User: The target is an HMA domain-containing protein from Neisseriaceae.

Target sequence: MSQSKMTITGLSNKADADKVAENTASVVGVKFVNVNYEQGFAIITHGDDFDAEAFKAAVNNLGFTAA

Starting antibody Fv, numbered sequentially along each chain: VH: QVQLPESGPRLVKPSETLSLTCSVSGESVNSRRVYWTWIRQHPGKGLEWIGNIFDAENTDYSPSLKTRLTISIDTSKNQFYLRLNSATAADTAVYYCARHGFVYDSSSGQNILIAVWGQGTTVTVSS VL: DIVMTQSPLSLPVTPGEPASISCRSSQSLEKGGLTPSLDWYLQKPGQSPQLLIYLVDLRASGVPDRFSGSGSGTYFTLKISRVEAEDVGVYYCMQSSSDANTFGQGTKVEIK

Modelled complex:
Amino acid sequence: MSQSKMTITGLSNKADADKVAENTASVVGVKFVNVNYEQGFAIITHGDDFDAEAFKAAVNNLGFTAA
Amino acid sequence: QVQLPESGPRLVKPSETLSLTCSVSGESVNSRRVYWTWIRQHPGKGLEWIGNIFDAENTDYSPSLKTRLTISIDTSKNQFYLRLNSATAADTAVYYCARHGFVYDSSSGQNILIAVWGQGTTVTVSS
Amino acid sequence: DIVMTQSPLSLPVTPGEPASISCRSSQSLEKGGLTPSLDWYLQKPGQSPQLLIYLVDLRASGVPDRFSGSGSGTYFTLKISRVEAEDVGVYYCMQSSSDANTFGQGTKVEIK
Repeated sequence: MSQSKMTITGLSNKADADKVAENTASVVGVKFVNVNYEQGFAIITHGDDFDAEAFKAAVNNLGFTAA
Repeated sequence: QVQLPESGPRLVKPSETLSLTCSVSGESVNSRRVYWTWIRQHPGKGLEWIGNIFDAENTDYSPSLKTRLTISIDTSKNQFYLRLNSATAADTAVYYCARHGFVYDSSSGQNILIAVWGQGTTVTVSS
Repeated sequence: DIVMTQSPLSLPVTPGEPASISCRSSQSLEKGGLTPSLDWYLQKPGQSPQLLIYLVDLRASGVPDRFSGSGSGTYFTLKISRVEAEDVGVYYCMQSSSDANTFGQGTKVEIK
């Protein structure tokens, strides 16, 4: 079990953070997603099977930018 | 305030099972936002990770201990456990339990969960 | 498993001087370019370890700003801008970027 941090730009409010958390929760390996919209990142609790590229794609598909 | 006292027998005989309890107060062990960890430190040595538990279905074990190791959780008692079978003198150490991981709380603008370690308990494995 | 190698293992310092400790991993801790869970702990004599830095560069609550972390890939650094007497102890890096977490060997920081 691990945590990773991903920078996300384009988040403006809590609704954006909730959108990211909801639409990334089913990505393989994700256990919990905590989004800080004020500082522009997500903290992701995950296992070794975590599909980071699928996570980024889900964020990008919402119109935000995953770095 | 989160507190993590470790408890269990201080003396274990070789070949017996080393069993420790971490009693958690101030937070639910079933929060599913952080994970719970056992670490040990042999006399005069550095820190050694033993394993993690996130929930009843998600555990990770040190490869060197995996065949003897069980970590489990009891949500009704708010505790998690270390069980190390077939103890040897090489298992003599200070054992720590810990909460690991961080959650940012946007409503307060602060991290509400940070890594917290217990005080540690010494277990001696000898005849 | 990921091996974490600290350097130096022993670091005598004079109060007021800077200090730097490195931690190198046997493989990249970054998956998909994400910031890894690379943490720094201080174990003062007779105490449990305490968190200083998490996720490479984030300072834990109550930790003085003289402590800073940096790094990426396989190389990470803890810096103390001005060492104080209370900073003595053993410093550990820890990766929890994989399911099998690992500690570095420790760096003993001592005065003189």

Advisor: Every structure and every effect on binding described here is a computational prediction rather than a measurement.

User: What happens in the first round, with light-chain L58→T and S96→P?

Advisor: The pair is predicted to be harmful, so the starting design remains the parent. In CDR-L2, position 58 loses its faint contact with target K5, and neighboring light-chain D57 loses its salt bridge to that lysine. In CDR-L3, proline keeps the backbone hydrogen bond to target S2. The two edits' effects cannot be separated.

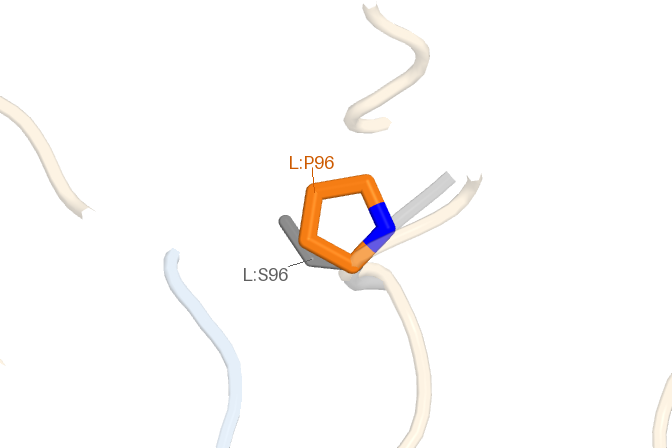
Light-chain S96→P, with the old side chain gray and the new one orange; target residues, blue in these close-ups, are too distant to appear here. These views use one predicted model apiece and draw its polar contacts as dashes; the description keeps to bonds found in a majority of the models.

User: What about light-chain S37→A, in CDR-L1?

Advisor: It is predicted to be harmless, with no clear gain, and the parent stays. Like serine, alanine rests against target Q3 and pairs with it backbone to backbone. That bond needs no side-chain hydroxyl, which may explain the tolerance.

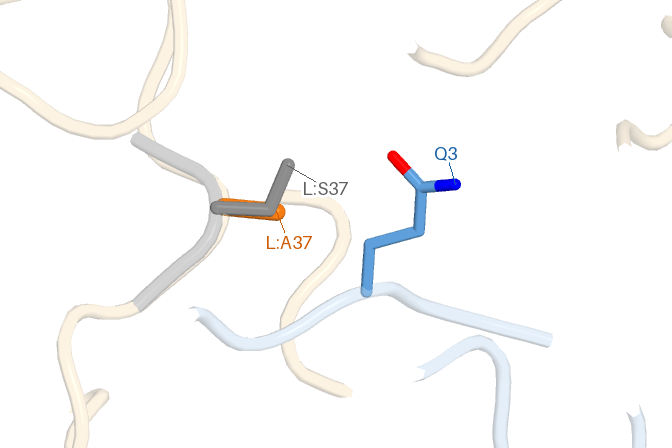
Light-chain S37→A beside target Q3.

User: And heavy-chain S106→G together with light-chain S37→A?

Advisor: This combination outperforms the parent in silico, and both edits carry forward. Alanine again keeps the contacts with target Q3. In CDR-H3, S106 only grazes target Y37 and E38, and glycine makes no lasting contact. Since the alanine alone is neutral, the glycine or the combination probably matters, but the contacts do not explain the gain.

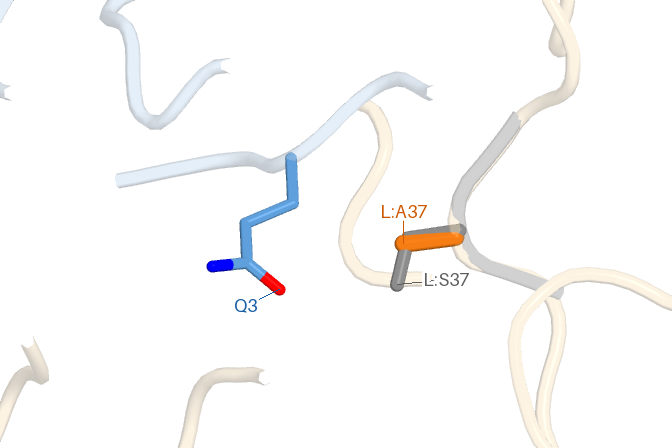
Light-chain S37→A with target Q3.

User: How does light-chain L34→N fare?

Advisor: It is predicted to bind more weakly and is dropped. This CDR-L1 leucine lies against target S4, K5, M6 and F50, whereas asparagine keeps only M6. Nearby light-chain A37 also loses its hold on target Q3. A polar amide is probably a poor match for the nonpolar methionine and phenylalanine.

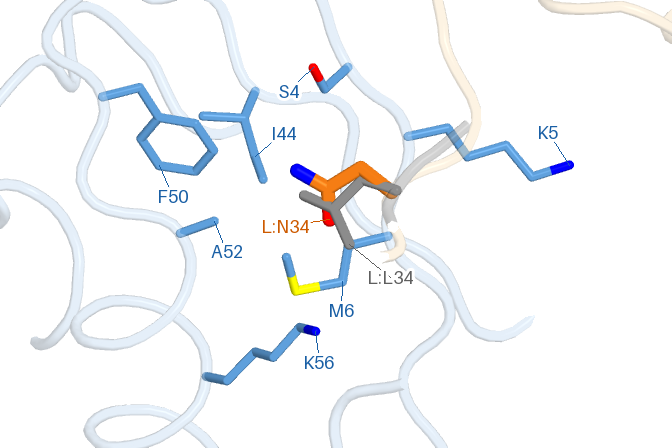
Light-chain L34→N among target S4, M6, F50 and their neighbors.

User: What does heavy-chain F102→L do in CDR-H3?

Advisor: The calculation disfavors it, so phenylalanine stays. Leucine keeps the backbone hydrogen bond to target Q3 and adds contact with target I43. However, heavy-chain V103 leaves target F32, and light-chain S96 and S98 lose backbone bonds to target Q3 and S2. The cost may lie in these shifts elsewhere.

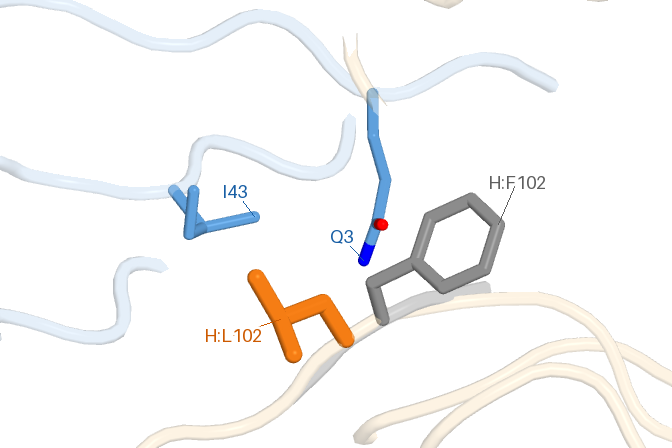
Heavy-chain F102→L with target Q3 and I43.

User: What about heavy-chain Y104→P, in the same loop?

Advisor: It is predicted to bind more tightly and becomes the parent. Tyrosine hydrogen-bonds to target E38, bonds through its backbone to target N34 and leans on target N36; proline has no stable target contact. Meanwhile, heavy-chain F102 gives up its backbone bond to target Q3 and settles against target F32, N34 and I43. Proline restricts the backbone, so it may favor a loop shape that seats this aromatic ring better.

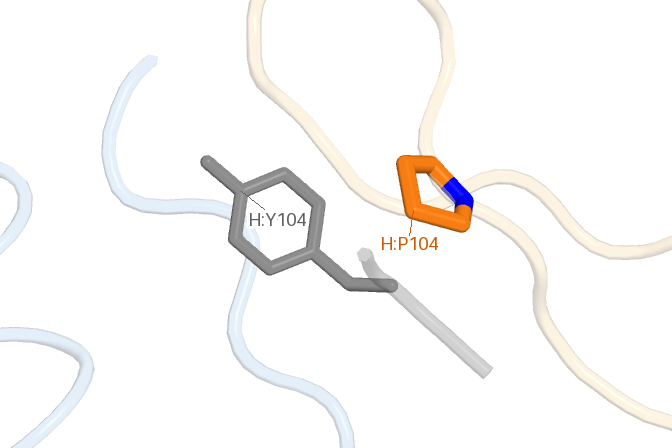
Heavy-chain Y104→P, with the old binder laid onto the new pose and no target residue near enough to draw.

User: How does heavy-chain Q110→W compare with that parent?

Advisor: It underperforms in silico and is not kept. This CDR-H3 glutamine lies along target N36, Y37 and E38, while tryptophan touches only N36. Light-chain L58 also loses contact with target F41. The bulky ring seems less suited to this largely polar patch than a slender amide.

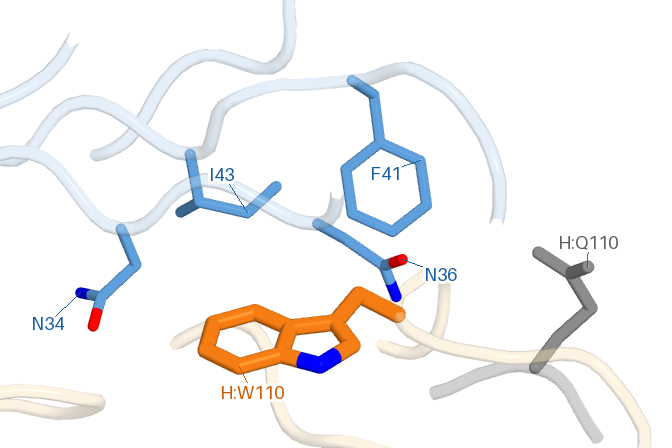
Heavy-chain Q110→W near target N34, N36, F41 and I43, with the old binder laid onto the new pose.

User: And light-chain S98→T, in CDR-L3?

Advisor: That edit is predicted to be harmful, and serine stays. Both residues make a backbone hydrogen bond to target S2. Elsewhere, heavy-chain Q110 loses target Y37 while some other contacts form. Threonine's branching might strain the loop, but the contacts give no clear explanation.

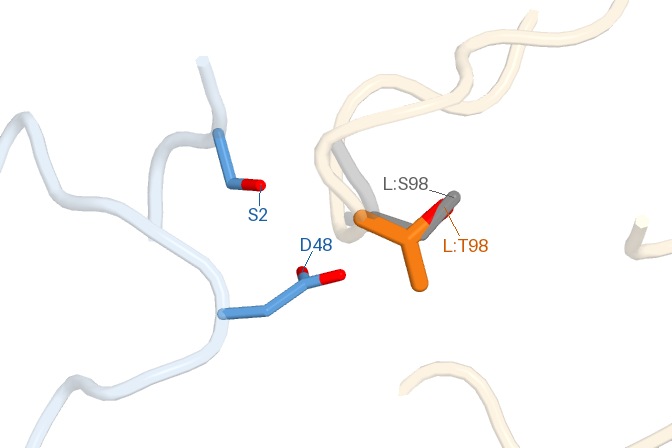
Light-chain S98→T with target S2 and D48.

User: What comes of light-chain G32→V?

Advisor: It is predicted to bind much more weakly, so the parent is unchanged. The backbone of this CDR-L1 glycine hydrogen-bonds to K56 in a target helix. Valine loses that bond and merely brushes target A52 and E53, while light-chain D99 loses a hydrogen bond to target S2 and its contact with G47. The loop may need glycine's small size or backbone freedom to approach the helix.

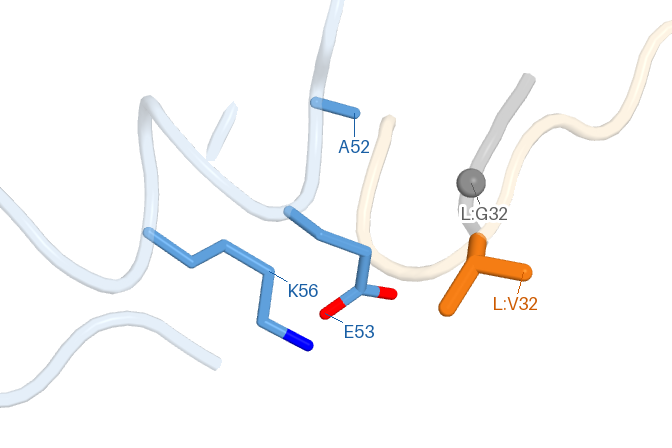
Light-chain G32→V near target A52, E53 and K56.

User: What about heavy-chain G106→S, which restores the starting residue?

Advisor: The calculation favors it, and serine carries forward. Neither residue has a stable target contact, so the interface offers no explanation. The earlier move to glycine comes in a loop with heavy-chain Y104, and this one in a loop with P104, so the preference may depend on the surrounding sequence.

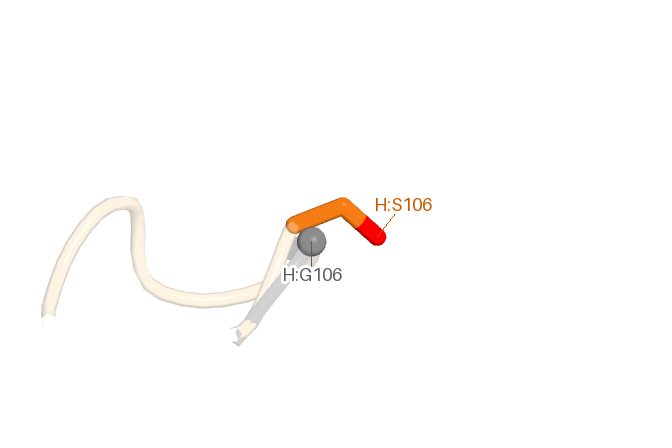
Heavy-chain G106→S, with no target residue close enough to be shown.

User: How does heavy-chain Q110→N do?

Advisor: It is predicted to be harmless but no better, so glutamine stays. Asparagine keeps the contacts with target N36 and Y37 and adds hydrogen bonds to the Y37 backbone and to E38. Light-chain L55, however, loses target I43. Either amide appears to suit this patch, and extra hydrogen bonds need not bring a net gain, since they often just replace bonds to water.

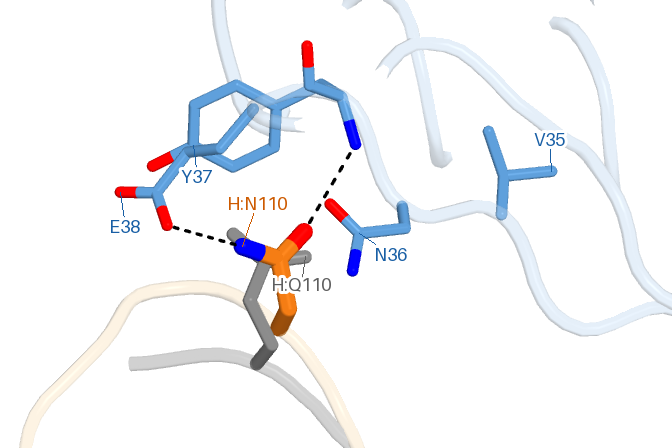
Heavy-chain Q110→N beside target V35, N36, Y37 and E38.

User: What happens with heavy-chain S108→K and light-chain S98→G?

Advisor: Together they are strongly disfavored by the calculation, and neither is kept. In CDR-H3, S108 grazes target E38, but lysine forms no salt bridge or other lasting contact. Glycine loses the backbone bond to target S2, and light-chain S96 and D99 lose bonds to the backbones of target Q3 and M1. A more flexible CDR-L3 could be responsible, though neither edit is tested alone.

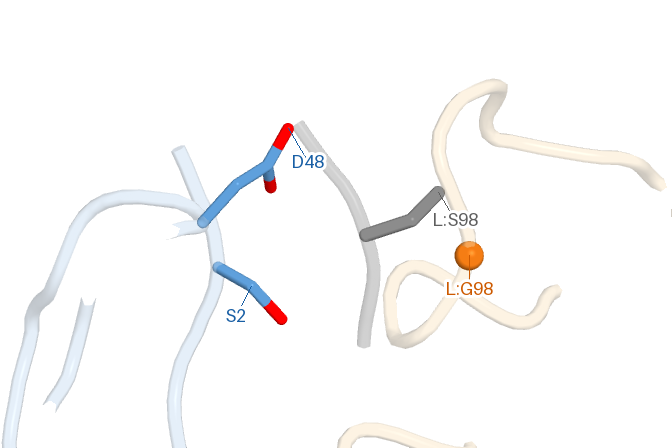
Light-chain S98→G with target S2 and D48.

User: And light-chain S96→E with D99→Y, both in CDR-L3?

Advisor: The pair underperforms in silico and is set aside. Position 96 trades its backbone pairing with target Q3 for a backbone bond to target S2. Light-chain D99 hydrogen-bonds to target M1, S2 and D48 and nestles against G47, whereas tyrosine only skims D48. Losing that network is a plausible cause, but the glutamate may contribute too.

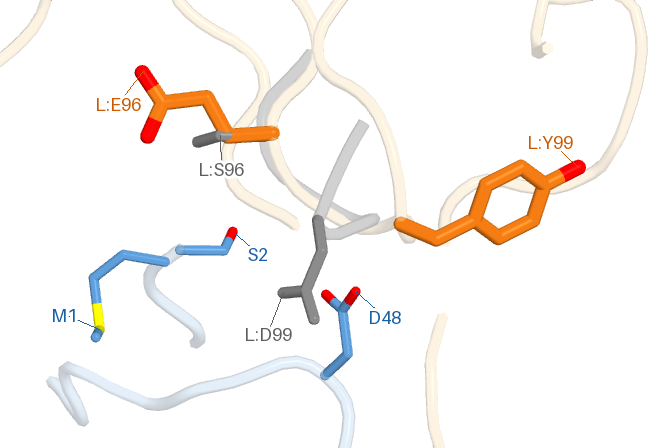
Light-chain D99→Y and S96→E near target M1, S2 and D48, with the old binder laid onto the new pose.

User: What does light-chain Y54→W, a framework edit, do?

Advisor: It is predicted to be very harmful, so tyrosine stays. Tyrosine makes only marginal contact with target I43, while tryptophan presses on target Q3. Heavy-chain H100 loses its hydrogen bond to that glutamine, heavy-chain F102 leaves target F32, and heavy-chain N52 loses its bond to the target M1 backbone. The larger ring probably crowds the area and displaces these contacts.

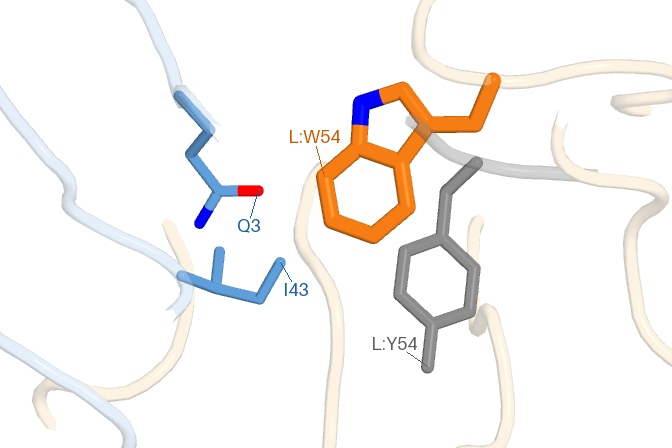
Light-chain Y54→W with target Q3 and I43.

User: What about heavy-chain N58→D, in CDR-H2?

Advisor: The calculation finds it about neutral, and the parent stands. Asparagine hydrogen-bonds to target K31 and lies against it; aspartate makes a salt bridge instead. The added attraction may be offset by the cost of stripping water from a charged group.

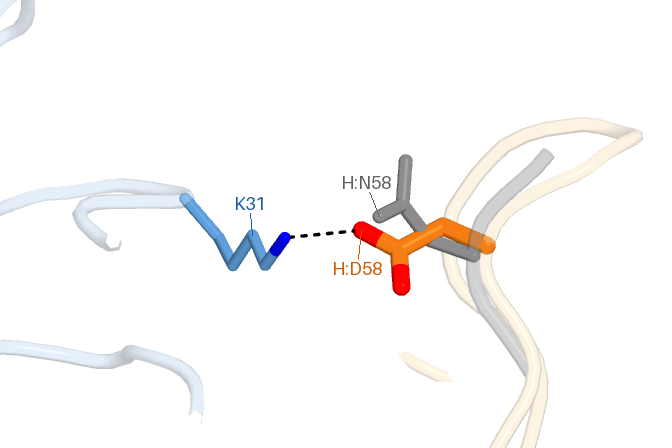
Heavy-chain N58→D beside target K31.

User: How does light-chain L34→V fare?

Advisor: It is predicted to bind more weakly, and leucine is retained. Valine still touches target S4 and M6 but no longer reaches F50. Being nonpolar seems insufficient here without leucine's length.

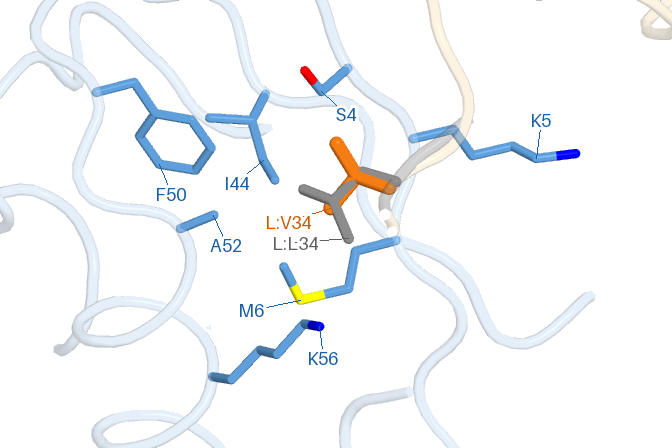
Light-chain L34→V amid target S4, M6, F50 and nearby residues.

User: And heavy-chain R33→T with light-chain L34→S?

Advisor: This pair is disfavored by the calculation and is not adopted. In CDR-H1, arginine and threonine both just graze target F32. Serine keeps target M6 but loses S4 and F50. That matches the other replacements of light-chain L34, although a cost from the heavy-chain edit cannot be excluded.

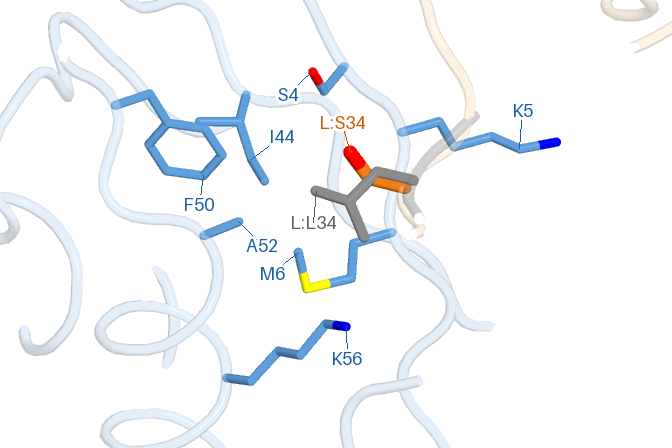
Light-chain L34→S with target S4, M6, F50 and surrounding residues.

User: What happens with light-chain D99→R?

Advisor: It is predicted to be harmful, so aspartate stays. Arginine replaces the like-charge pairing with target D48 by a salt bridge, but gives up the hydrogen bonds to target M1, S2 and D48 and the contact with G47. Heavy-chain N52 also loses its bond to M1. As with tyrosine here, the larger side chain seems unable to reproduce aspartate's compact network, which apparently matters more than matching charges.

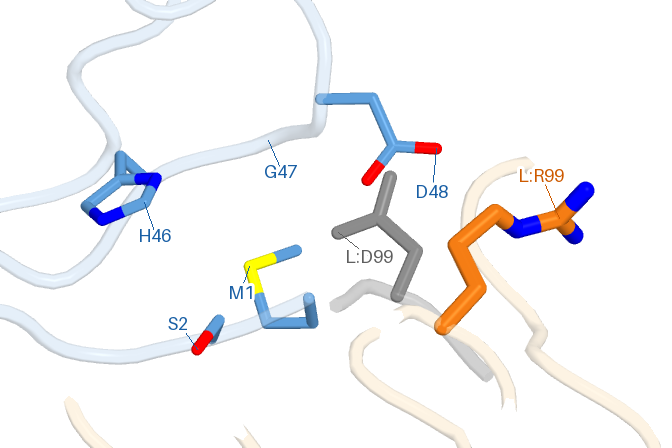
Light-chain D99→R near target M1, S2, H46, G47 and D48.

User: Which design is best overall?

Advisor: The best carries light-chain S37→A and heavy-chain Y104→P, with heavy-chain position 106 back at serine. It far outperforms the starting design in silico, and its interface is predicted with confidence.

Final sequence: VH: QVQLPESGPRLVKPSETLSLTCSVSGESVNSRRVYWTWIRQHPGKGLEWIGNIFDAENTDYSPSLKTRLTISIDTSKNQFYLRLNSATAADTAVYYCARHGFVPDSSSGQNILIAVWGQGTTVTVSS VL: DIVMTQSPLSLPVTPGEPASISCRSSQSLEKGGLTPALDWYLQKPGQSPQLLIYLVDLRASGVPDRFSGSGSGTYFTLKISRVEAEDVGVYYCMQSSSDANTFGQGTKVEIK

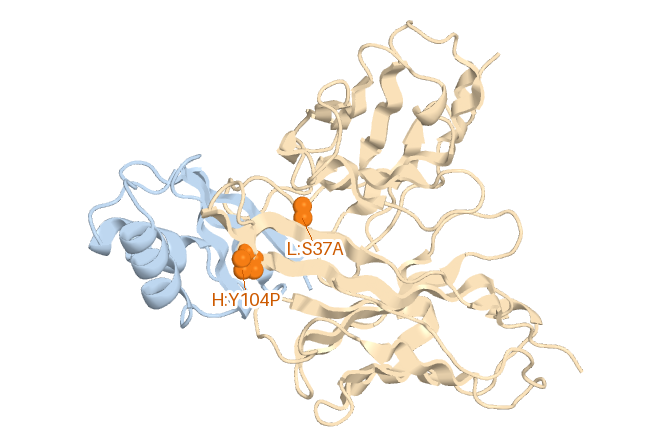
The whole final complex, with the target pale blue, the binder pale orange and side chains that differ from the start as orange spheres.

User: What does this target want from a binder?

Advisor: The predictions favor a close hold on the target's N-terminal stretch. Light-chain T35, A37 and S96 pair with the backbones of target K5 and Q3, and light-chain D57 forms a salt bridge with K5, though these positions are only partly explored. Around target M1, S2 and D48, the favored residues are small and polar: serine at light-chain 98 and aspartate at 99.

Beside that stretch, the calculation prefers leucine at light-chain 34, long enough to reach target F50, and glycine at light-chain 32, next to target K56. In CDR-H3, it favors heavy-chain F102 against target F32, N34 and I43, together with proline at 104 and serine at 106, which probably act through loop shape. Either amide serves at heavy-chain 110, along target N36 and Y37, and asparagine or aspartate serves at heavy-chain 58, facing target K31.

The predictions argue against extra bulk at light-chain 32, 54, 98 and 99 or heavy-chain 110, against shorter or polar residues at light-chain 34, and against giving up a hydrogen-bond network to gain a salt bridge.